Side-chain swaps in a minibinder against a Bet v I/Major latex protein domain

The target was a Bet v I/Major latex protein domain-containing protein from Malvaceae.

Target sequence: MLKRVGFIFFALFSCYMGMIESQKWKHLTNELEVNVAASKVWELYRYLGISKLAAQELKNMIQSVDVLKGDGGVGTIIKFTFVPGNSSYTEKFSVIDDLKRVKVTKGLEGGCLAMGCSVEIVGFDIIERTHNSCIIKSDIAYAVKKEFKANNPKPDIQLLADFAQVAKRVLETQHGHGV

Starting binder sequence: MTENTKNAIRIQLIQDAIEEIKKGLRLIEEVRKAGGVEEAEALLKILKSEIPKVVDATIDAAKNVP

Modelled complex:
């Protein structure tokens, strides 16, 4: 009994450490200039705003966004369901830094993880350019499980680019920068 | 990635390591509550040997954020 419980306990930590093996890190990035103040773009990105807006504006790609836990702060868990095929992606909001305008989310289920990735981490950085313009920088750091390397699975950076385009279109219209 | 984004990812990795250690402690408490006092003590000894490995793996992953 003791050796069996000890083995289960040891396996817990070995599984965790295998998931974060850093030598397999891969990286995708997207940048988009937006003619709206960084603070306005950050308000959209910092909580649930961008996820709900994207689900509203990209109905051809996003069937639904469901809040499984939380209210948009750190620890919030959301699930995207996509069309066609009803594939999904579940993530947790792990870091929200209002001073630096940085948000990080951790993939929990679906997306690249369902295709053989061991870890998928998304970063958003709202970089001020002028008092009325900024860059939305979207990053994905991920790793591929050894047995899936030949499949070369990767996360969908284009989805994050589409989120940024939606944010740009909606926010620039609301603030009258094109008027 | 900007340094701000890399640092935020490092924060997440540290939080995950802390949560993993907490899972180990919670399991030990459940074993103790079930009357397995000697088993809980043995699991504490295993946790003592595993924490440095979790910490080292986390430091290495954080160091290599792309």
């Amino acid at each position: 009994m003791l050796k069996r419980v000890g083995f289960i306990f040891f396996a817990l930590f070995s599984c965790y450490m295998g998931m974060i093996e850093s030598q397999k890190w891969k990286h995708l990035t997207n940048e988009l200039e937006v003619n709206v103040a960084a603070s306005k773009v950050w308000e959209l990105y910092r909580y649930l705003g961008i996820s709900k807006l994207a689900a509203q504006e990209l109905k051809n790609m996003i069937q639904s966004v469901d809040v499984l836990k939380g209210d948009g702060g750190v620890g919030t868990i959301i699930k995207f369901t996509f069309v066609p095929g009803n594939s999904s992606y579940t993530e947790k909001f792990s870091v929200i830094d209002d001073l630096k305008r940085v948000k990080v989310t951790k993939g929990l289920e679906g997306g690249c993880l369902a295709m053989g990735c061991s870890v998928e981490i998304v970063g958003f950085d709202i970089i001020e350019r002028t008092h009325n313009s900024c860059i939305i920088k979207s990053d994905i750091a991920y790793a591929v499980k050894k047995e899936f390397k030949a499949n070369n699975p990767k996360p969908d950076i284009q989805l994050l680019a589409d989120f940024a385009q939606v944010a740009k279109r909606v926010l620039e219209t609301q603030h009258g920068h094109g008027v | 990635m900007t340094e701000n984004t890399k640092n935020a990812i490092r924060i997440q990795l540290i939080q995950d390591a802390i949560e993993e250690i907490k899972k180990g402690l919670r399991l030990i408490e459940e074993v103790r509550k079930a009357g397995g006092v000697e088993e809980a003590e043995a699991l504490l000894k295993i946790l003592k040997s595993e924490i440095p490995k979790v910490v080292d793996a986390t430091i290495d992953a954080a160091k290599n954020v792309p």

All structures and binding outcomes described here were computed, and none was measured.

The first variant swapped V to L at position 65, in the binder's C-terminal loop, and predicted affinity rose. V65 had only grazed target W25, whereas the longer leucine lay against it. Better coverage of this aromatic ring probably outweighed a few contacts lost elsewhere. The variant became the template, the design on which further swaps were made and against which they were judged.

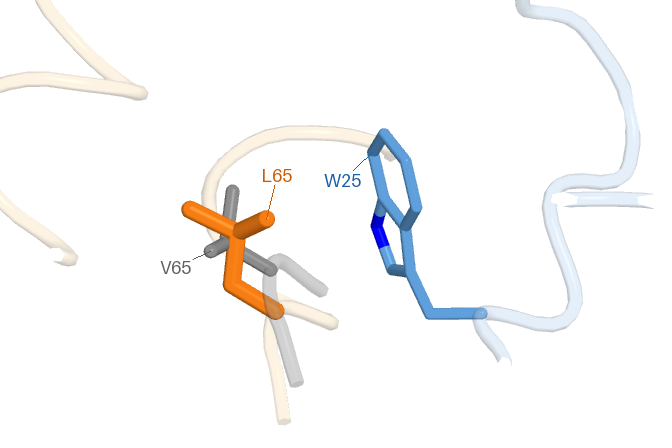
V to L at position 65 beside target W25, with the old side chain in gray, the new one in orange and the target in blue. Throughout, dashed lines are the polar contacts of just the one model drawn; only those that persist from model to model count as bonds in the text.

The next variant combined A to M at position 8, I to T at position 9 and E to D at position 50. Predicted affinity fell sharply. In the template, A8 and I9 of the first helix met the target's strand residues V95, V104 and I121, and E50 of the second helix rested on target F13. The variant could not be placed reliably on the target, so contacts could not identify the cause, and the template was kept.

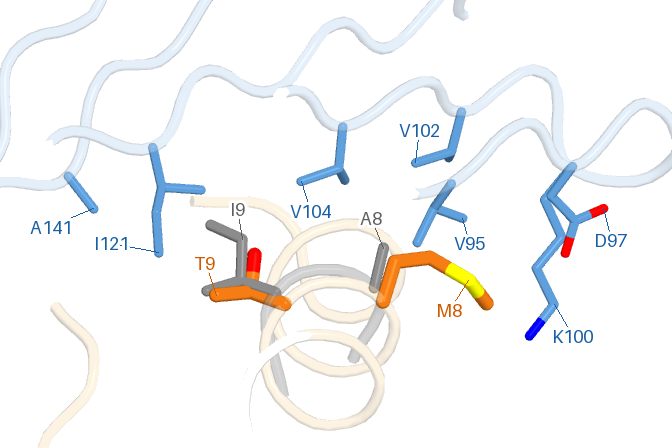
A to M at position 8 and I to T at position 9, near target V95, V104 and I121.

Swapping I to F at position 46, in the second helix, left predicted affinity essentially unchanged. Isoleucine had contacted target F9, and phenylalanine reached F10 as well, but binder K53 lost its contact with target M17. The swap was not adopted at this stage.

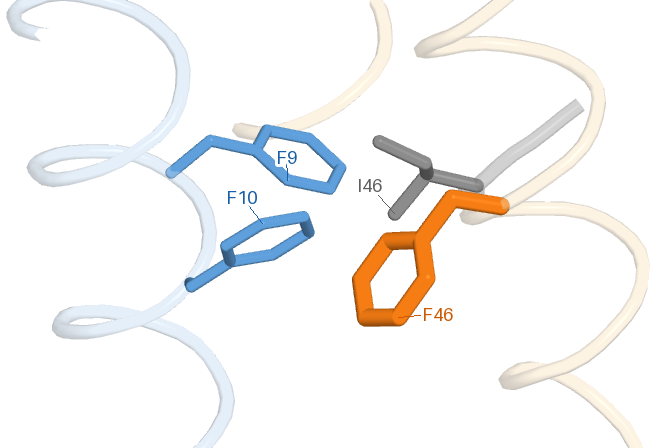
I to F at position 46, with target F9 and F10.

A variant with G to F at position 24, I to F at position 46 and K to R at position 53 was a better predicted binder. In the first helix, G24 had offered almost nothing to target F9, L12 and F13, while the new ring lay against all of them. F46 met target F9, F10 and F13. R53 kept the lysine's contact with target M17 and added a salt bridge to E21, although hydrogen bonds from binder A17 and T58 to target Y16 were lost. Since F46 alone had been neutral, the gain presumably needed F24, R53 or both. All three swaps entered the template.

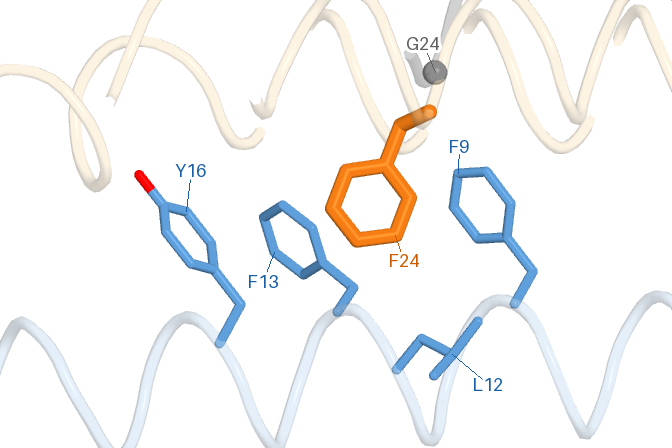
G to F at position 24, with target F9, L12, F13 and Y16.

The swap of Q to L at position 12, in the first helix, had no appreciable predicted effect. Glutamine had hydrogen-bonded to target S94 and touched K106. Leucine gave up the bond but stayed against both residues and reached target I121, perhaps an even trade. The template retained Q12.

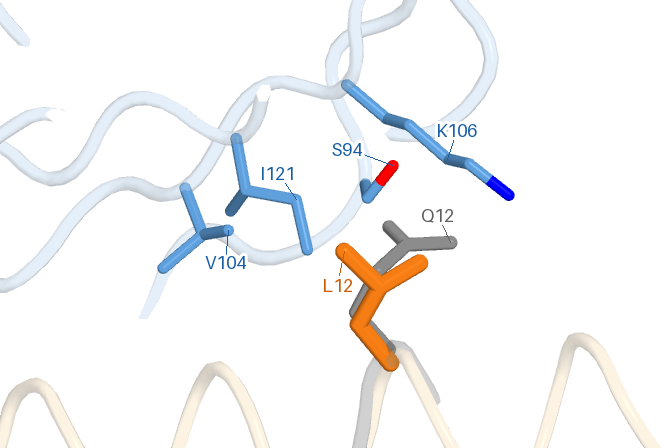
Q to L at position 12, with target S94, V104, K106 and I121.

With V to P at position 37, in the second helix, predicted affinity held level. Neither residue made lasting contact with the target, which probably explained the indifference, and the swap was set aside.

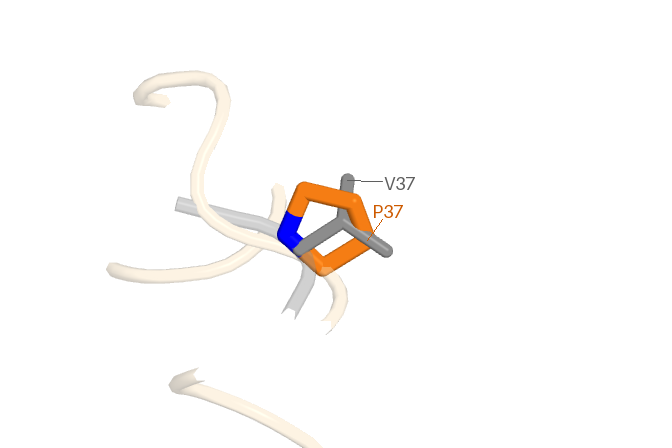
V to P at position 37, with no target residue close enough to be drawn.

Pairing Q to A at position 12 with L to I at position 43 gave a comparable predicted binder. Alanine lost the hydrogen bond to target S94 and only brushed the strands. In the second helix, I43 kept target F9 but lost F10. New contacts elsewhere, including a salt bridge from binder D16 to target K92, may have compensated. Neither swap was kept.

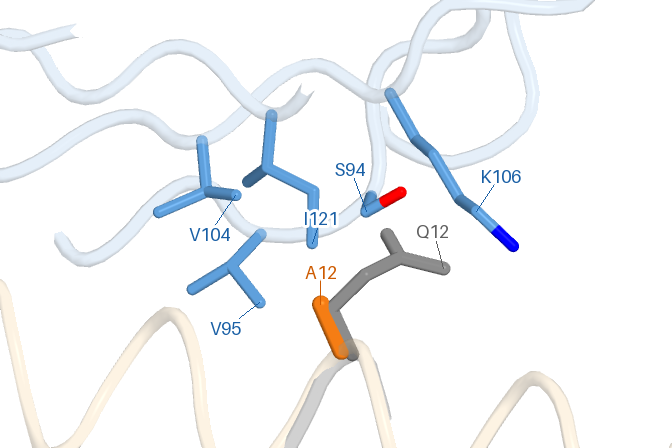
Q to A at position 12, with target S94, V95, V104, K106 and I121.

For E to L at position 39 together with A to Q at position 61, both in the second helix, the predicted effect was positive. E39 had placed a charged side chain against target L2, whereas leucine offered a nonpolar one and also reached G6. A61 had bound target W25 through a backbone hydrogen bond. Glutamine preserved that bond, contacted target I20 and Q23, and hydrogen-bonded to Q23. Either swap could have supplied the gain, and both were carried forward.

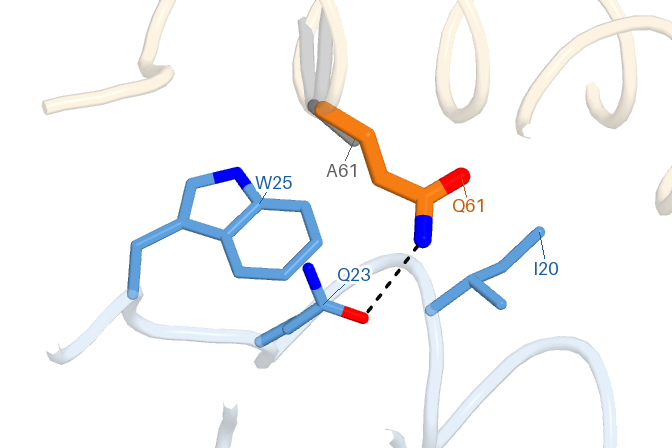
A to Q at position 61, with target I20, Q23 and W25.

A variant carrying M to L at position 1, L to I at position 13 and D to L at position 16 was a much poorer predicted binder. In the template, the terminal M1 lay against target H27 and D139, while in the first helix L13 met target W25 and D16 formed a salt bridge with target K106. Leucine could not supply that charge pairing, but the modelled complex was too uncertain to show which swap mattered. The template stood.

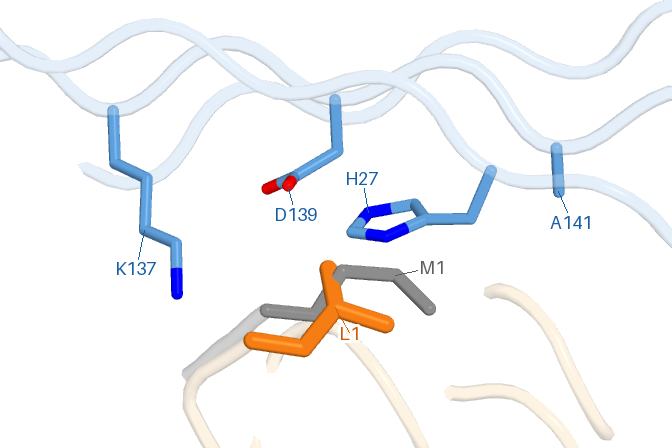
M to L at position 1, with target H27, K137, D139 and A141.

Predicted affinity fell with Q to L at position 12, E to G at position 50 and V to L at position 54. L12 again stayed against the strands without the bond to target S94. In the second helix, G50 kept little of the glutamate's contact with target F13, and L54 held target Y16 and M17 but, unlike valine, missed F13. As L12 had been neutral earlier, the other two swaps were the likelier cause. None was retained.

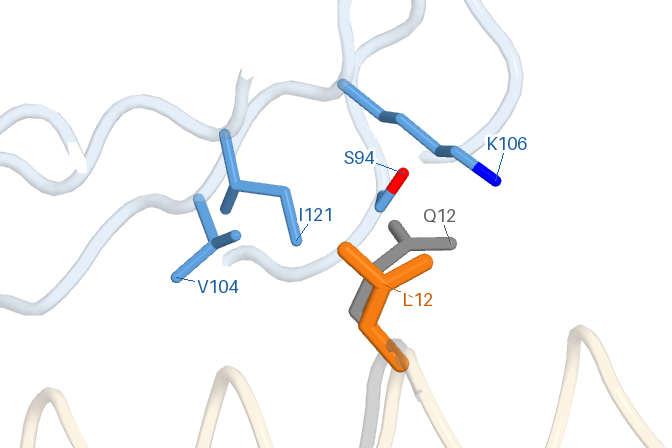
Q to L at position 12, with target S94, V104, K106 and I121.

The combination of A to K at position 8, I to L at position 11 and L to R at position 47 had a strongly negative predicted effect. K8 kept target V95 and gained a salt bridge to D97, and neither residue at position 11 held a stable contact. R47, in the second helix, left target F13 for F10 and a hydrogen bond to S14. Meanwhile, binder Q12 lost its bond to target S94, and both Q12 and D16 lost close contact with target K106. Long charged side chains at nonpolar sites may have unsettled the fit despite their new bonds. The variant was discarded.

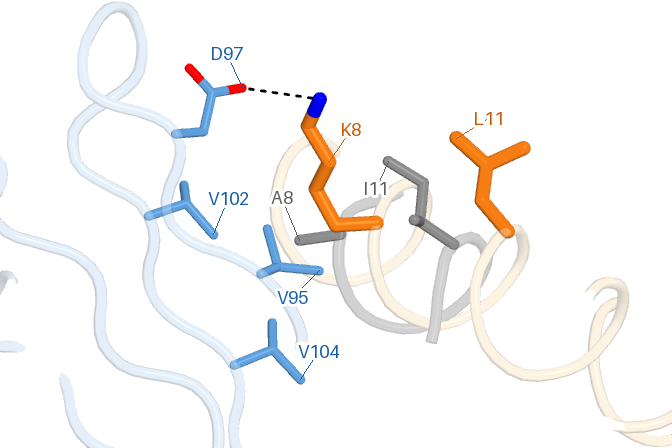
A to K at position 8 and I to L at position 11, near target V95, D97, V102 and V104.

Made on their own, E to G at position 50 and V to L at position 54 yielded a poorer predicted binder. Both positions again largely withdrew from target F13, and binder L39 lost target G6. The pair was thus enough for a decline without L12, plausibly because F13 was less well covered, though glycine also tends to destabilize helices. The template was unchanged.

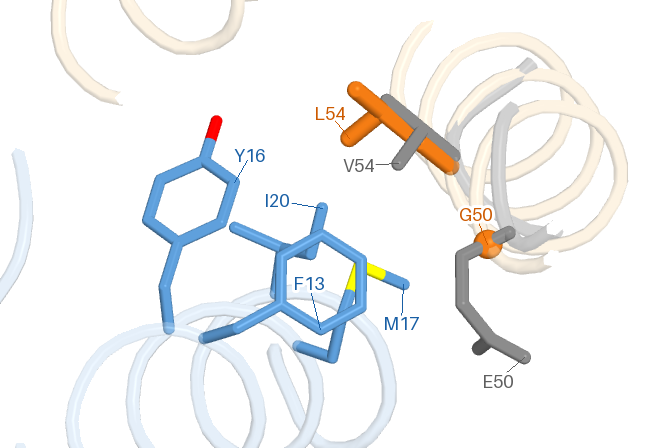
V to L at position 54 and E to G at position 50, with target F13, Y16, M17 and I20.

When A was swapped to V at position 17, in the first helix, predicted affinity dropped. Both residues only skimmed target Y16, but binder V54 lost its contact with that tyrosine. The larger side chain may have disturbed the local fit while adding nothing, and A17 was kept.

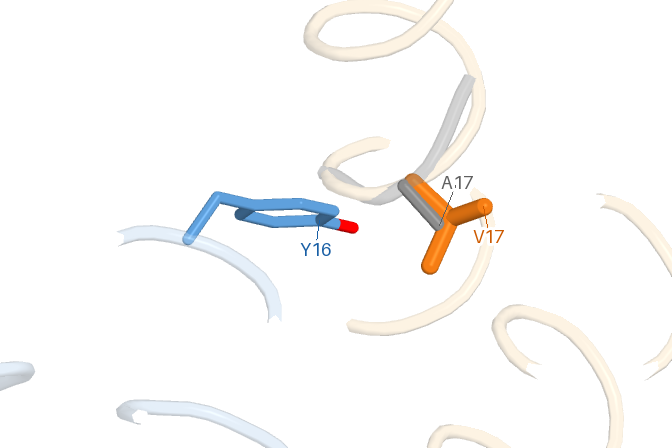
A to V at position 17, beside target Y16.

Q to L at position 12, made alone on the current template, left predicted affinity about where it was. Both side chains contacted target S94, K106 and I121, and only glutamine hydrogen-bonded to S94. That bond therefore appeared dispensable, but leucine offered no advantage and was not adopted.

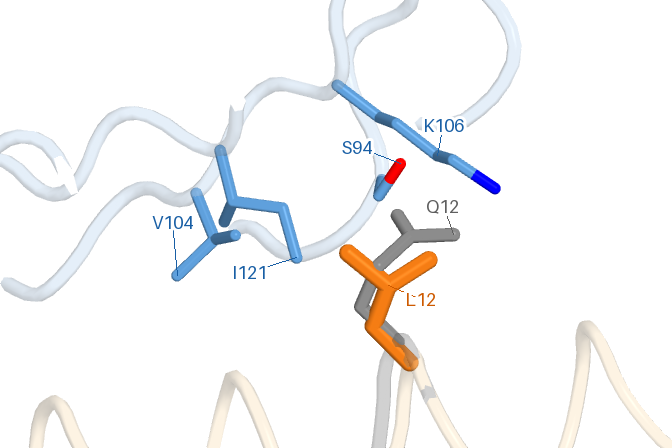
Q to L at position 12, shown with target S94, V104, K106 and I121.

The predicted effect of A to Q at position 17 with L to Q at position 43 was negative. Q17 made no more of target Y16 than alanine had, and Q43 kept target F9 but lost F10, while binder F24 gained contact with Y16. Since I43 had also lost F10 in a neutral variant, added polarity at position 43 or bulk at position 17 seemed the likelier explanation. Neither swap was retained.

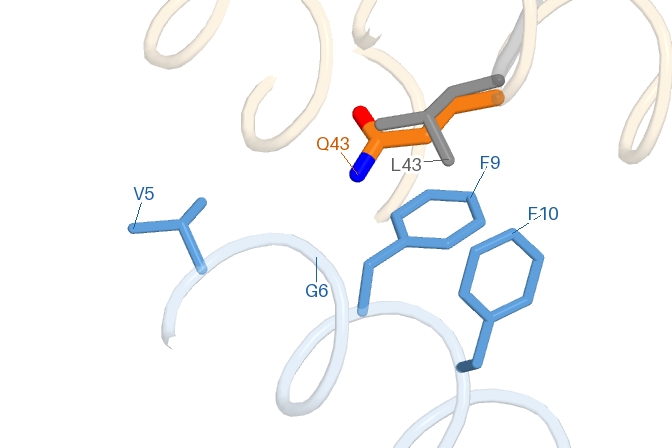
L to Q at position 43, with target V5, G6, F9 and F10.

The best design was the standing template, which differed from the start by F24, L39, F46, R53, Q61 and L65. It was a far better predicted binder than the starting design, and its interface was modelled with confidence.

Final binder sequence: MTENTKNAIRIQLIQDAIEEIKKFLRLIEEVRKAGGVELAEALLKFLKSEIPRVVDATIDQAKNLP

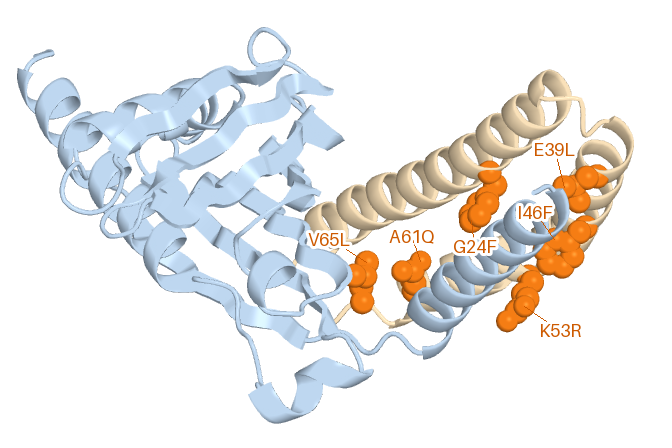
The final complex, with the target in pale blue, the binder in pale orange and the side chains that differ from the start as orange spheres.

Overall, the predictions favored broad nonpolar coverage of the target's N-terminal helix. Binder F24, L27, I28, L43, F46, L47 and V54 surrounded the patch formed by target F9, F10 and F13, and L39 covered target L2 and G6. Beyond that patch, the favored design paired R53 with target E21 and Q61 with target Q23, and set L65 against target W25. On the target's strands it retained M1 against H27, hydrogen bonds from T2 and T5 to D125, a small A8, a nonpolar I9 and an acidic D16 opposite K106. Positions 12 and 37 tolerated the swaps tried. The predictions argued against enlarging A17 and against the G50 and L54 pair. Larger residues at position 8, polar ones at positions 9, 43 or 47, and loss of the charge at position 16 also accompanied poorer predicted binding, although each was tested only alongside other swaps.